Editing an antibody Fv against acylphosphatase

The target was an acylphosphatase from the Terrabacteria group: MKRYYGIVSGRVQGVGFRYFCQYNALRLDLTGSVKNLSNGNVEFYIQGDESKILIFLDRIQRGDGRFIQVEDYQIKEMDPVLNEKGFGYY

The starting Fv (chains prefixed H: and L:, each numbered sequentially; target residues unprefixed) was: VH: EVQLVQSGAEVKKPGASVKVSCKASGYNILDFLIHWVRQAPGQGLEWIGGIYPLGGYKFYRRKFQGRVTMTADTSTSTVYMELSSLRSEDTAVYYCARGEDEDTDFADYWGQGTLVTVSS VL: DVQVTQSPSSLSASVGDRVTITCRSSQSLLISNGKNRLSWYLHKPGKAPQLLIYEASNRASGVPDRFSGSGSGTDFTLTISSLQPEDFATYYCQQEWDILQTFGQGTKVEIK

Here is the predicted structure of the unmutated complex.
Amino acid sequence: MKRYYGIVSGRVQGVGFRYFCQYNALRLDLTGSVKNLSNGNVEFYIQGDESKILIFLDRIQRGDGRFIQVEDYQIKEMDPVLNEKGFGYY
Amino acid sequence: EVQLVQSGAEVKKPGASVKVSCKASGYNILDFLIHWVRQAPGQGLEWIGGIYPLGGYKFYRRKFQGRVTMTADTSTSTVYMELSSLRSEDTAVYYCARGEDEDTDFADYWGQGTLVTVSS
Amino acid sequence: DVQVTQSPSSLSASVGDRVTITCRSSQSLLISNGKNRLSWYLHKPGKAPQLLIYEASNRASGVPDRFSGSGSGTDFTLTISSLQPEDFATYYCQQEWDILQTFGQGTKVEIK
Repeated sequence: MKRYYGIVSGRVQGVGFRYFCQYNALRLDLTGSVKNLSNGNVEFYIQGDESKILIFLDRIQRGDGRFIQVEDYQIKEMDPVLNEKGFGYY
Repeated sequence: EVQLVQSGAEVKKPGASVKVSCKASGYNILDFLIHWVRQAPGQGLEWIGGIYPLGGYKFYRRKFQGRVTMTADTSTSTVYMELSSLRSEDTAVYYCARGEDEDTDFADYWGQGTLVTVSS
Repeated sequence: DVQVTQSPSSLSASVGDRVTITCRSSQSLLISNGKNRLSWYLHKPGKAPQLLIYEASNRASGVPDRFSGSGSGTDFTLTISSLQPEDFATYYCQQEWDILQTFGQGTKVEIK
């Protein structure tokens, strides 16, 4: 069980990026959340099996090949949260 | 004037499939998650799933995974929900719904509902 | 799944009564911007559900002042300050914290 905090920059607001994150997290059985920031970036928390988290990070970095274009991202490991269910978006 | 207009009532036998349409007008279908909600007789509201058409992202409640398919046809501004392997407990009124803007998950625009009756 | 549970499952009241319905979530619905991802809907047979309250406390457009929402985190309340004849219906809370959304089981309000 691992948890990561991340910030993503690029063409990531108004292009369905938060739903893209939710879609991938659900299919990988990960929990967490994703939020638009006022500076145009997106922040996320992702928690679960580390091998699945690595797949998640690879997918979001690549984008959807159409409208979502990730230019940069930063991640930081943090302590897991007990009893987190689902994947929220804000 | 956002409107969601659904296809008409259906009568099906157990084991069949039903495909309900939800035609949207007054906005760009690509920009919004469309929810599907049902109510069986004597039961509460039940969220089935949703689709975000821009990327084709689909979200299904686990109970319906394997039996439900949601699709969108942006050229006709229509979203579809198909439910397969029907059983009597799938008899319900099915609604499509949309939030106010792309950042809202609550639904304030609803279709008129589609009665699906599954009878042996 | 994030679960929400309503209480009571039904009630009877007279026109003019104050009615209170509660909703409890299995986890906090509060997000980092201070908003709660909890909505209230009214549903009458033969009609589509109607949004009453969003983000726990905001009335939707056109909803009368007698409807109010309160609460935060895991415990939420819908209040009808003075029940009117048109308010008999079933009321539902819904969590939108998770994209896989969940309705409460409903509260049927009957007019005596």

All structures and outcomes here were computed predictions, not measurements.

The first mutant was H:F59W + L:R37T. H:F59 had rested against Y19, Q22 and Y23, while L:R37 had hydrogen-bonded to the Y89 backbone and touched Y90. It ranked worse, so the starting design remained the current lead. No reliable pose emerged; tryptophan may have crowded the helix, or threonine fallen short of Y89.

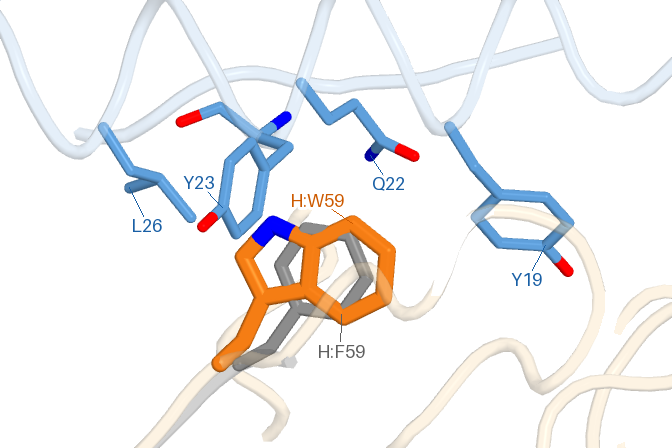
H:F59W overlaid on the earlier pose near Y19, Q22 and Y23, with the old side chain gray, the new one orange and target residues blue. The close-ups each come from a single predicted structure, whose polar contacts are dashed; a bond that most other predictions lack is treated as absent in the text.

H:Y57Q + H:F59L replaced two rings that together covered Y19, F20, Q22 and Y23. The predicted effect was strongly negative. The complex could not be modelled confidently, but this aromatic stretch of helix plausibly favored broad, flat partners.

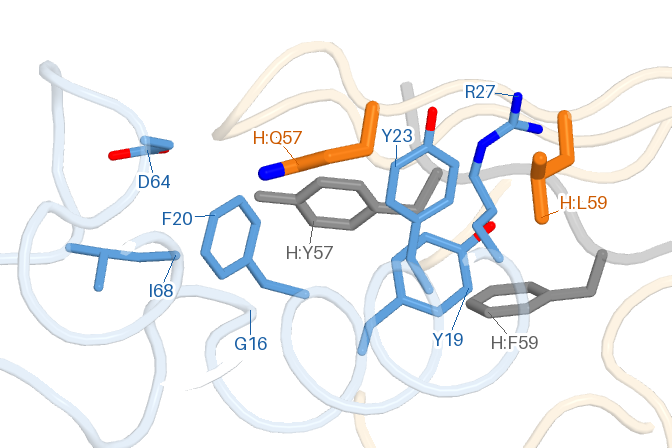
H:Y57Q + H:F59L beside Y19, F20 and Y23.

In L:I31S + L:W97D, both original residues had touched Y90; the tryptophan also hydrogen-bonded to it and lay against F87 and G88. The ranking was about unchanged, and neither edit was kept. L:S31 still met Y90, whereas L:D97 only grazed G88. Elsewhere, H:D105 took over the R18 salt bridge from H:D103, which settled against Y89, perhaps compensating.

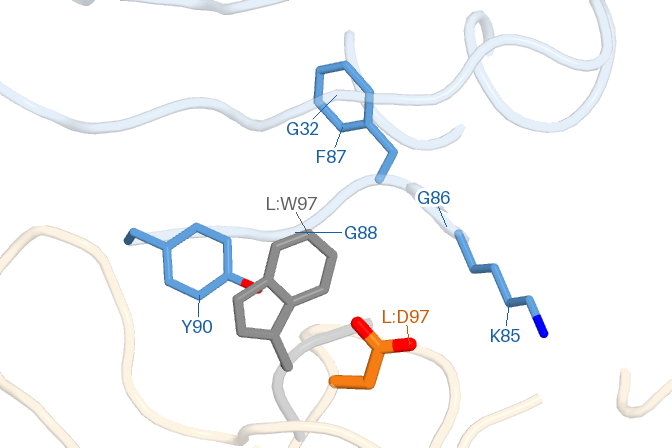
L:W97D with F87, G88 and Y90.

L:S32P + L:N33D changed a serine hydrogen-bonded to K35 and an asparagine that just brushed the same lysine. This mutant ranked better and became the current lead. L:P32 now lay against Y90, while L:D33 remained marginal at K35. L:V2 and L:Q27 gained packing against K85, and L:R37 lost its Y90 contact. Proline may have stiffened CDR-L1, though the edits were not separated here.

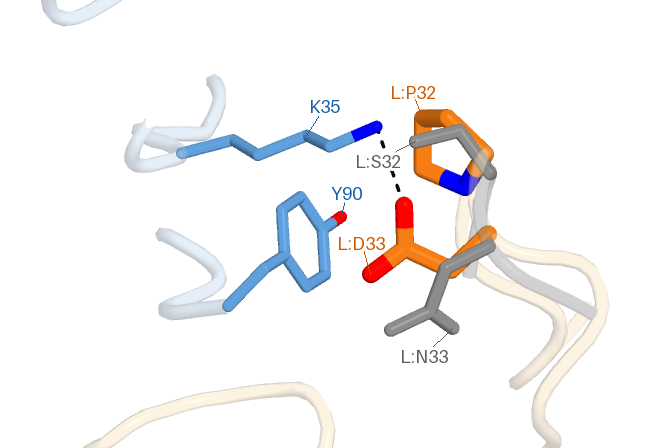
L:S32P + L:N33D next to K35 and Y90.

Next came H:L54D + L:I99L. H:L54 had contacted V15 and F67; L:I99 had met Y19 and Q22 and shared a backbone hydrogen bond with F87. The pair was predicted to impair binding greatly and gave no dependable pose. A charge facing two hydrophobic residues was one likely cause, and leucine's different branching another possibility.

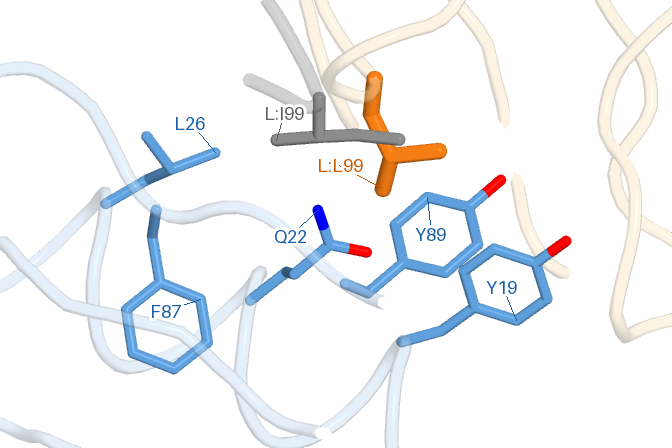
L:I99L among Y19, Q22, L26 and F87.

L:Q27S + L:P32I altered the glutamine that hydrogen-bonded to the K85 backbone and the proline resting on Y90. It ranked far worse, with no trustworthy structure. Either serine's shorter reach or a more flexible loop could have been responsible.

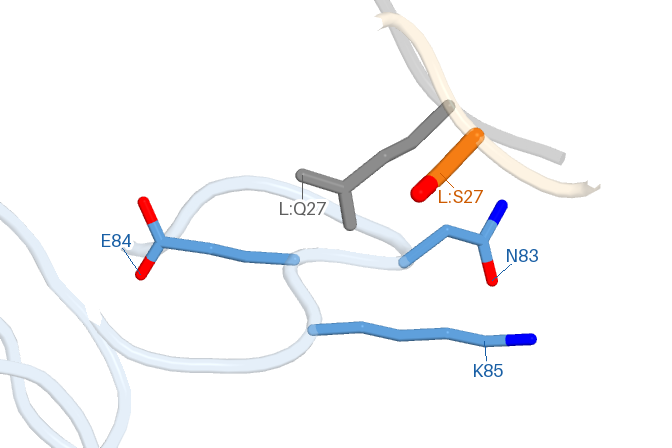
L:Q27S near N83, E84 and K85.

H:G55H added a side chain to a CDR-H2 glycine that had only skimmed R66. The predicted effect was strongly negative, and the pose was uncertain. So slight a contact did not explain this; the loop may have needed glycine's small size or backbone freedom.

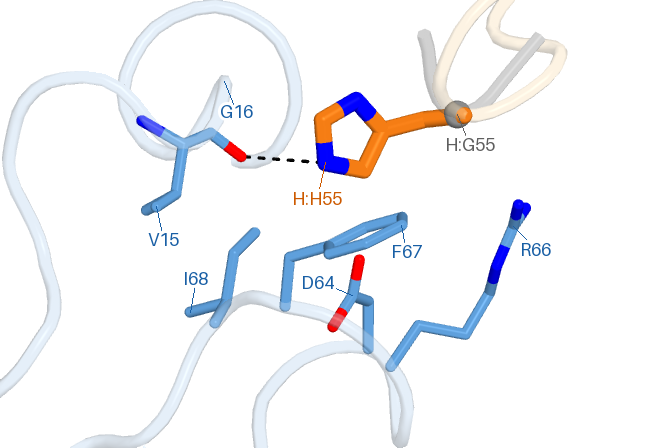
H:G55H with D64, R66 and F67.

H:K58I replaced a lysine at the fringe of Y23 and R27. The predicted effect was roughly neutral, and the edit was not retained. Isoleucine stayed equally peripheral, which probably explained the tolerance, although the model lost light-chain packing at K85 and the L:I99 bond to F87.

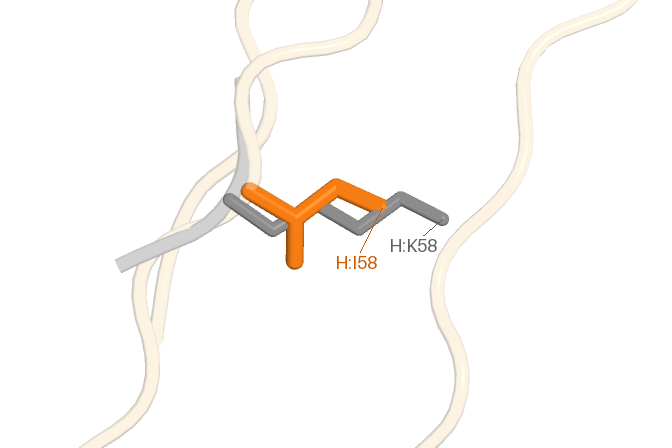
H:K58I, with no target residue close enough to draw.

H:Y52V + L:L100P changed a tyrosine lying over G16 and Y19 and a leucine touching L26. The mutant ranked far worse and could not be placed reliably. Valine may have left a gap, or proline may have distorted CDR-L3.

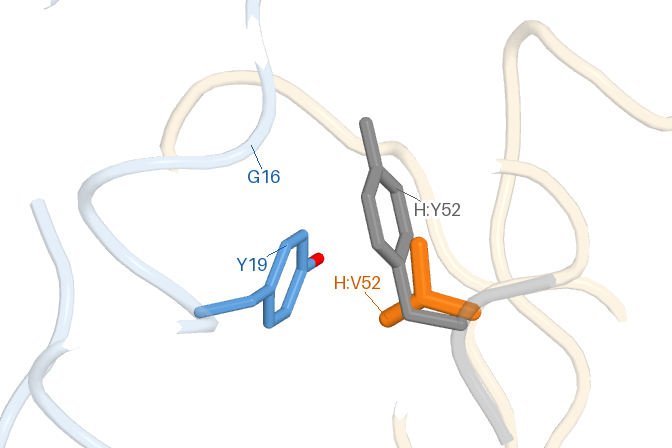
H:Y52V overlaid on the earlier pose beside G16 and Y19.

In H:Y57N + L:I31T, the tyrosine had covered Y19, F20 and Y23, and the isoleucine had touched Y90. These edits were predicted to impair binding severely. With no convincing pose, the cause was uncertain, but a small amide seemed a poor substitute for a ring among three aromatics.

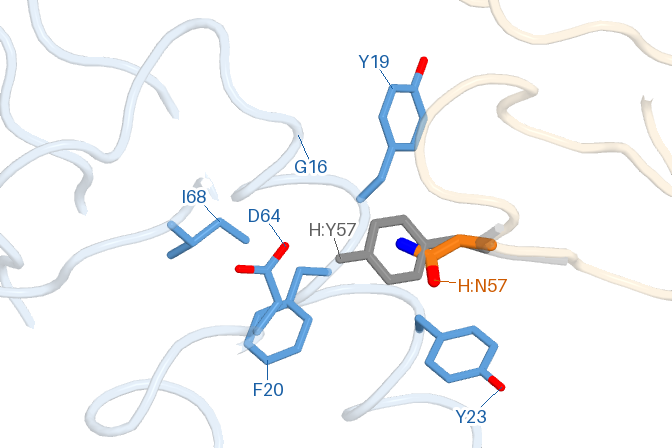
H:Y57N overlaid on the earlier pose near Y19, F20 and Y23.

H:Y57R + L:R37F replaced that same tyrosine and the arginine bonded to the Y89 backbone. It ranked far worse, and its contacts could not be read confidently. Phenylalanine's side chain could not donate that hydrogen bond. All three mutants lacking H:Y57 had now fallen sharply, suggesting that its ring mattered, although each carried a second edit.

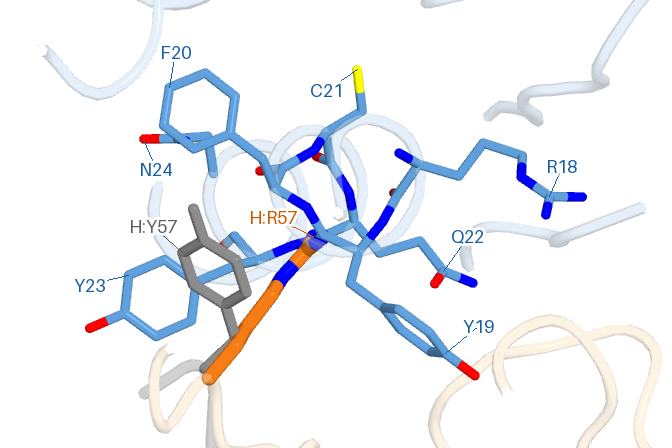
H:Y57R overlaid on the earlier pose with Y19, F20 and Y23.

L:I31T + L:E96D changed the isoleucine against Y90 and a glutamate with no lasting target contact. The predicted effect was positive, making this the current lead. L:T31 kept the Y90 contact, and L:D96 still had no steady partner. H:D103 gained packing and a hydrogen bond with Y89, and L:D33 reached Y90. The benefit thus seemed indirect and could not be assigned to either edit. Threonine's acceptability here also pointed to H:Y57N as the earlier liability.

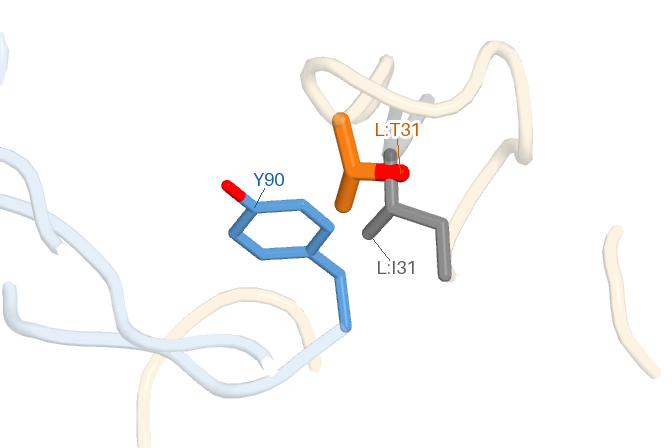
L:I31T beside Y90.

L:R37K exchanged the arginine bonded to the Y89 backbone for another positive residue. It was predicted to improve binding and was carried forward. Lysine kept the bond, and L:D33 gained packing against K35. A slimmer hydrogen-bond donor may have let CDR-L1 settle closer.

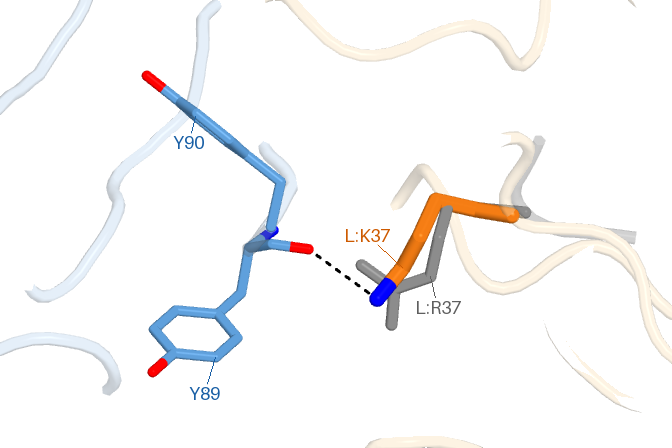
L:R37K near Y89 and Y90.

L:P32S restored serine where proline by now touched both Y45 and Y90. The reversion ranked far worse. Serine contacted and hydrogen-bonded to Y90 but lost Y45, while the H:L54 backbone gained a bond to R66. This single edit showed proline's value in the current lead: its rigidity and packing probably outweighed the added hydrogen bonds.

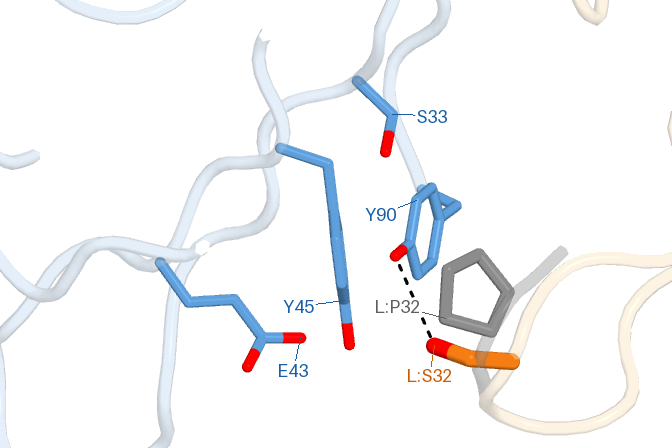
L:P32S with Y45 and Y90.

H:L33P replaced a CDR-H1 leucine that leaned on Y19. The predicted effect was negative. Proline hardly reached Y19, suggesting a loss of useful hydrophobic cover.

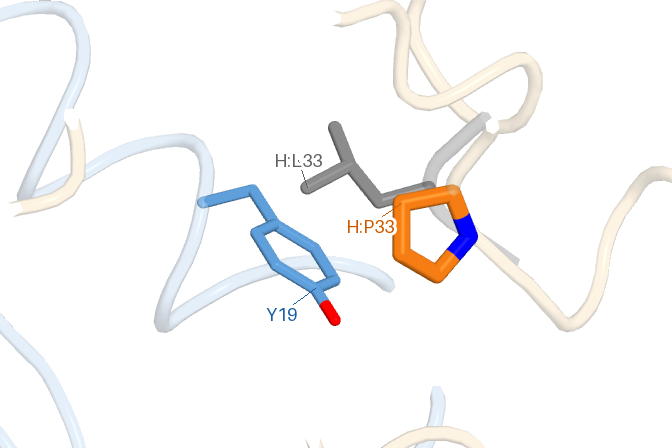
H:L33P next to Y19.

L:W97Y changed a tryptophan that now lay along E84 and G86 and shared a backbone hydrogen bond with G88. It was predicted to impair binding greatly. Tyrosine lost those interactions and merely brushed K85, F87, G88 and Y89. Since aspartate had been tolerated here alongside L:I31S, tryptophan's importance may have depended on its new seating in the current lead.

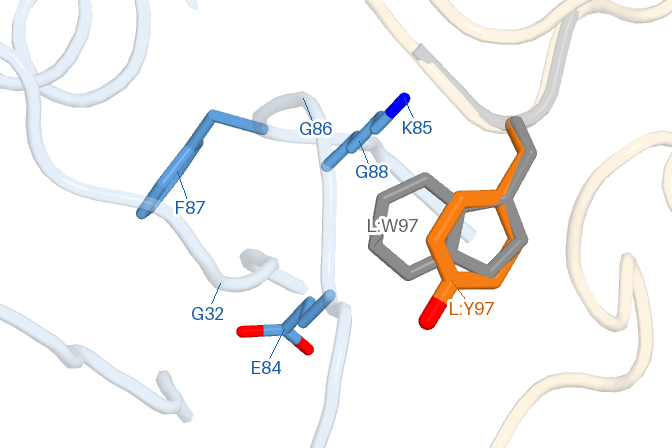
L:W97Y near E84, G86 and G88.

L:I99V trimmed the isoleucine that touched Y19 and Q22 and bonded to the F87 backbone. The ranking hardly moved, and the current lead stood. Valine kept Q22 and the backbone bond while trading Y19 for L26, and the H:L54 backbone gained a bond to R66. A similarly branched, nonpolar residue apparently sufficed.

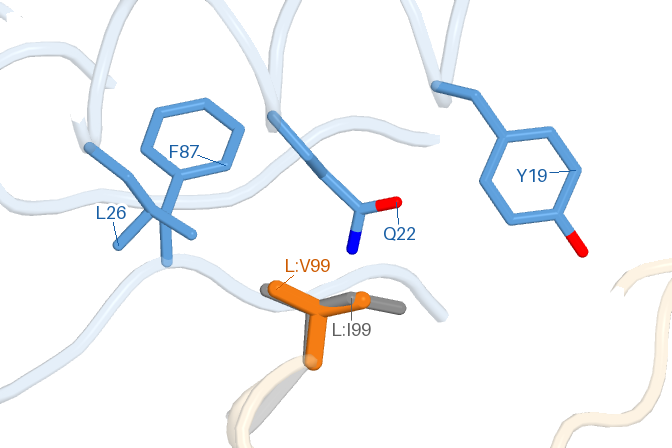
L:I99V among Y19, Q22, L26 and F87.

H:L54G + L:W97Y removed the leucine against V15 and F67 and replaced the tryptophan along E84, G86 and G88. The predicted effect was strongly negative. Glycine made a backbone hydrogen bond to R66 but lost the hydrophobic contacts, and tyrosine only grazed F87, G88 and Y89. L:W97Y alone had caused a large drop, so glycine's share remained unknown.

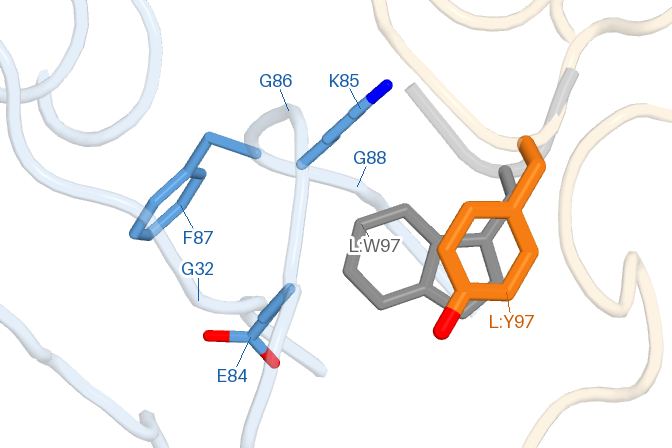
L:W97Y with G86, F87 and G88.

The best design overall carried L:I31T + L:S32P + L:N33D + L:R37K + L:E96D. It ranked far better than the start, and its interface was predicted with moderate confidence. Its sequence was: VH: EVQLVQSGAEVKKPGASVKVSCKASGYNILDFLIHWVRQAPGQGLEWIGGIYPLGGYKFYRRKFQGRVTMTADTSTSTVYMELSSLRSEDTAVYYCARGEDEDTDFADYWGQGTLVTVSS VL: DVQVTQSPSSLSASVGDRVTITCRSSQSLLTPDGKNKLSWYLHKPGKAPQLLIYEASNRASGVPDRFSGSGSGTDFTLTISSLQPEDFATYYCQQDWDILQTFGQGTKVEIK

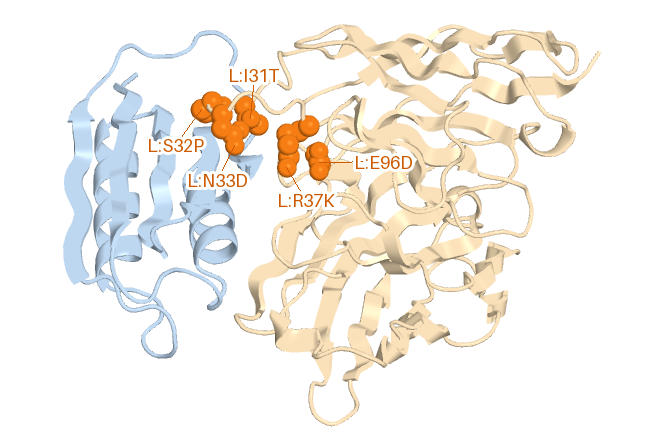
The whole final complex, with the target pale blue, the binder pale orange and side chains that differ from the start as orange spheres.

Around the target's Y19 to Y23 helix, the predictions favored keeping the aromatic H:Y52, H:Y57 and H:F59, with H:L33 on Y19 and a branched, nonpolar isoleucine or valine at L:99. Hydrophobic H:L54 and L:L100 covered the flanks, the former at V15 and F67 and the latter at L26. Evidence for the rings and flanks came only from paired edits.

Along the target's C-terminal stretch, the predictions favored proline at L:32 against Y45 and Y90, lysine at L:37 for the Y89 backbone and, in the final setting, tryptophan at L:97. The best model also had L:Q27, L:D98 and L:I99 bonded to the target's backbone and L:D33 salt-bridged to K35. L:31 and H:58 appeared more permissive. The predictions argued against shrinking the heavy-chain rings, putting histidine at H:55 or proline at H:33, and giving up the L:32 proline's packing for a hydrogen bond.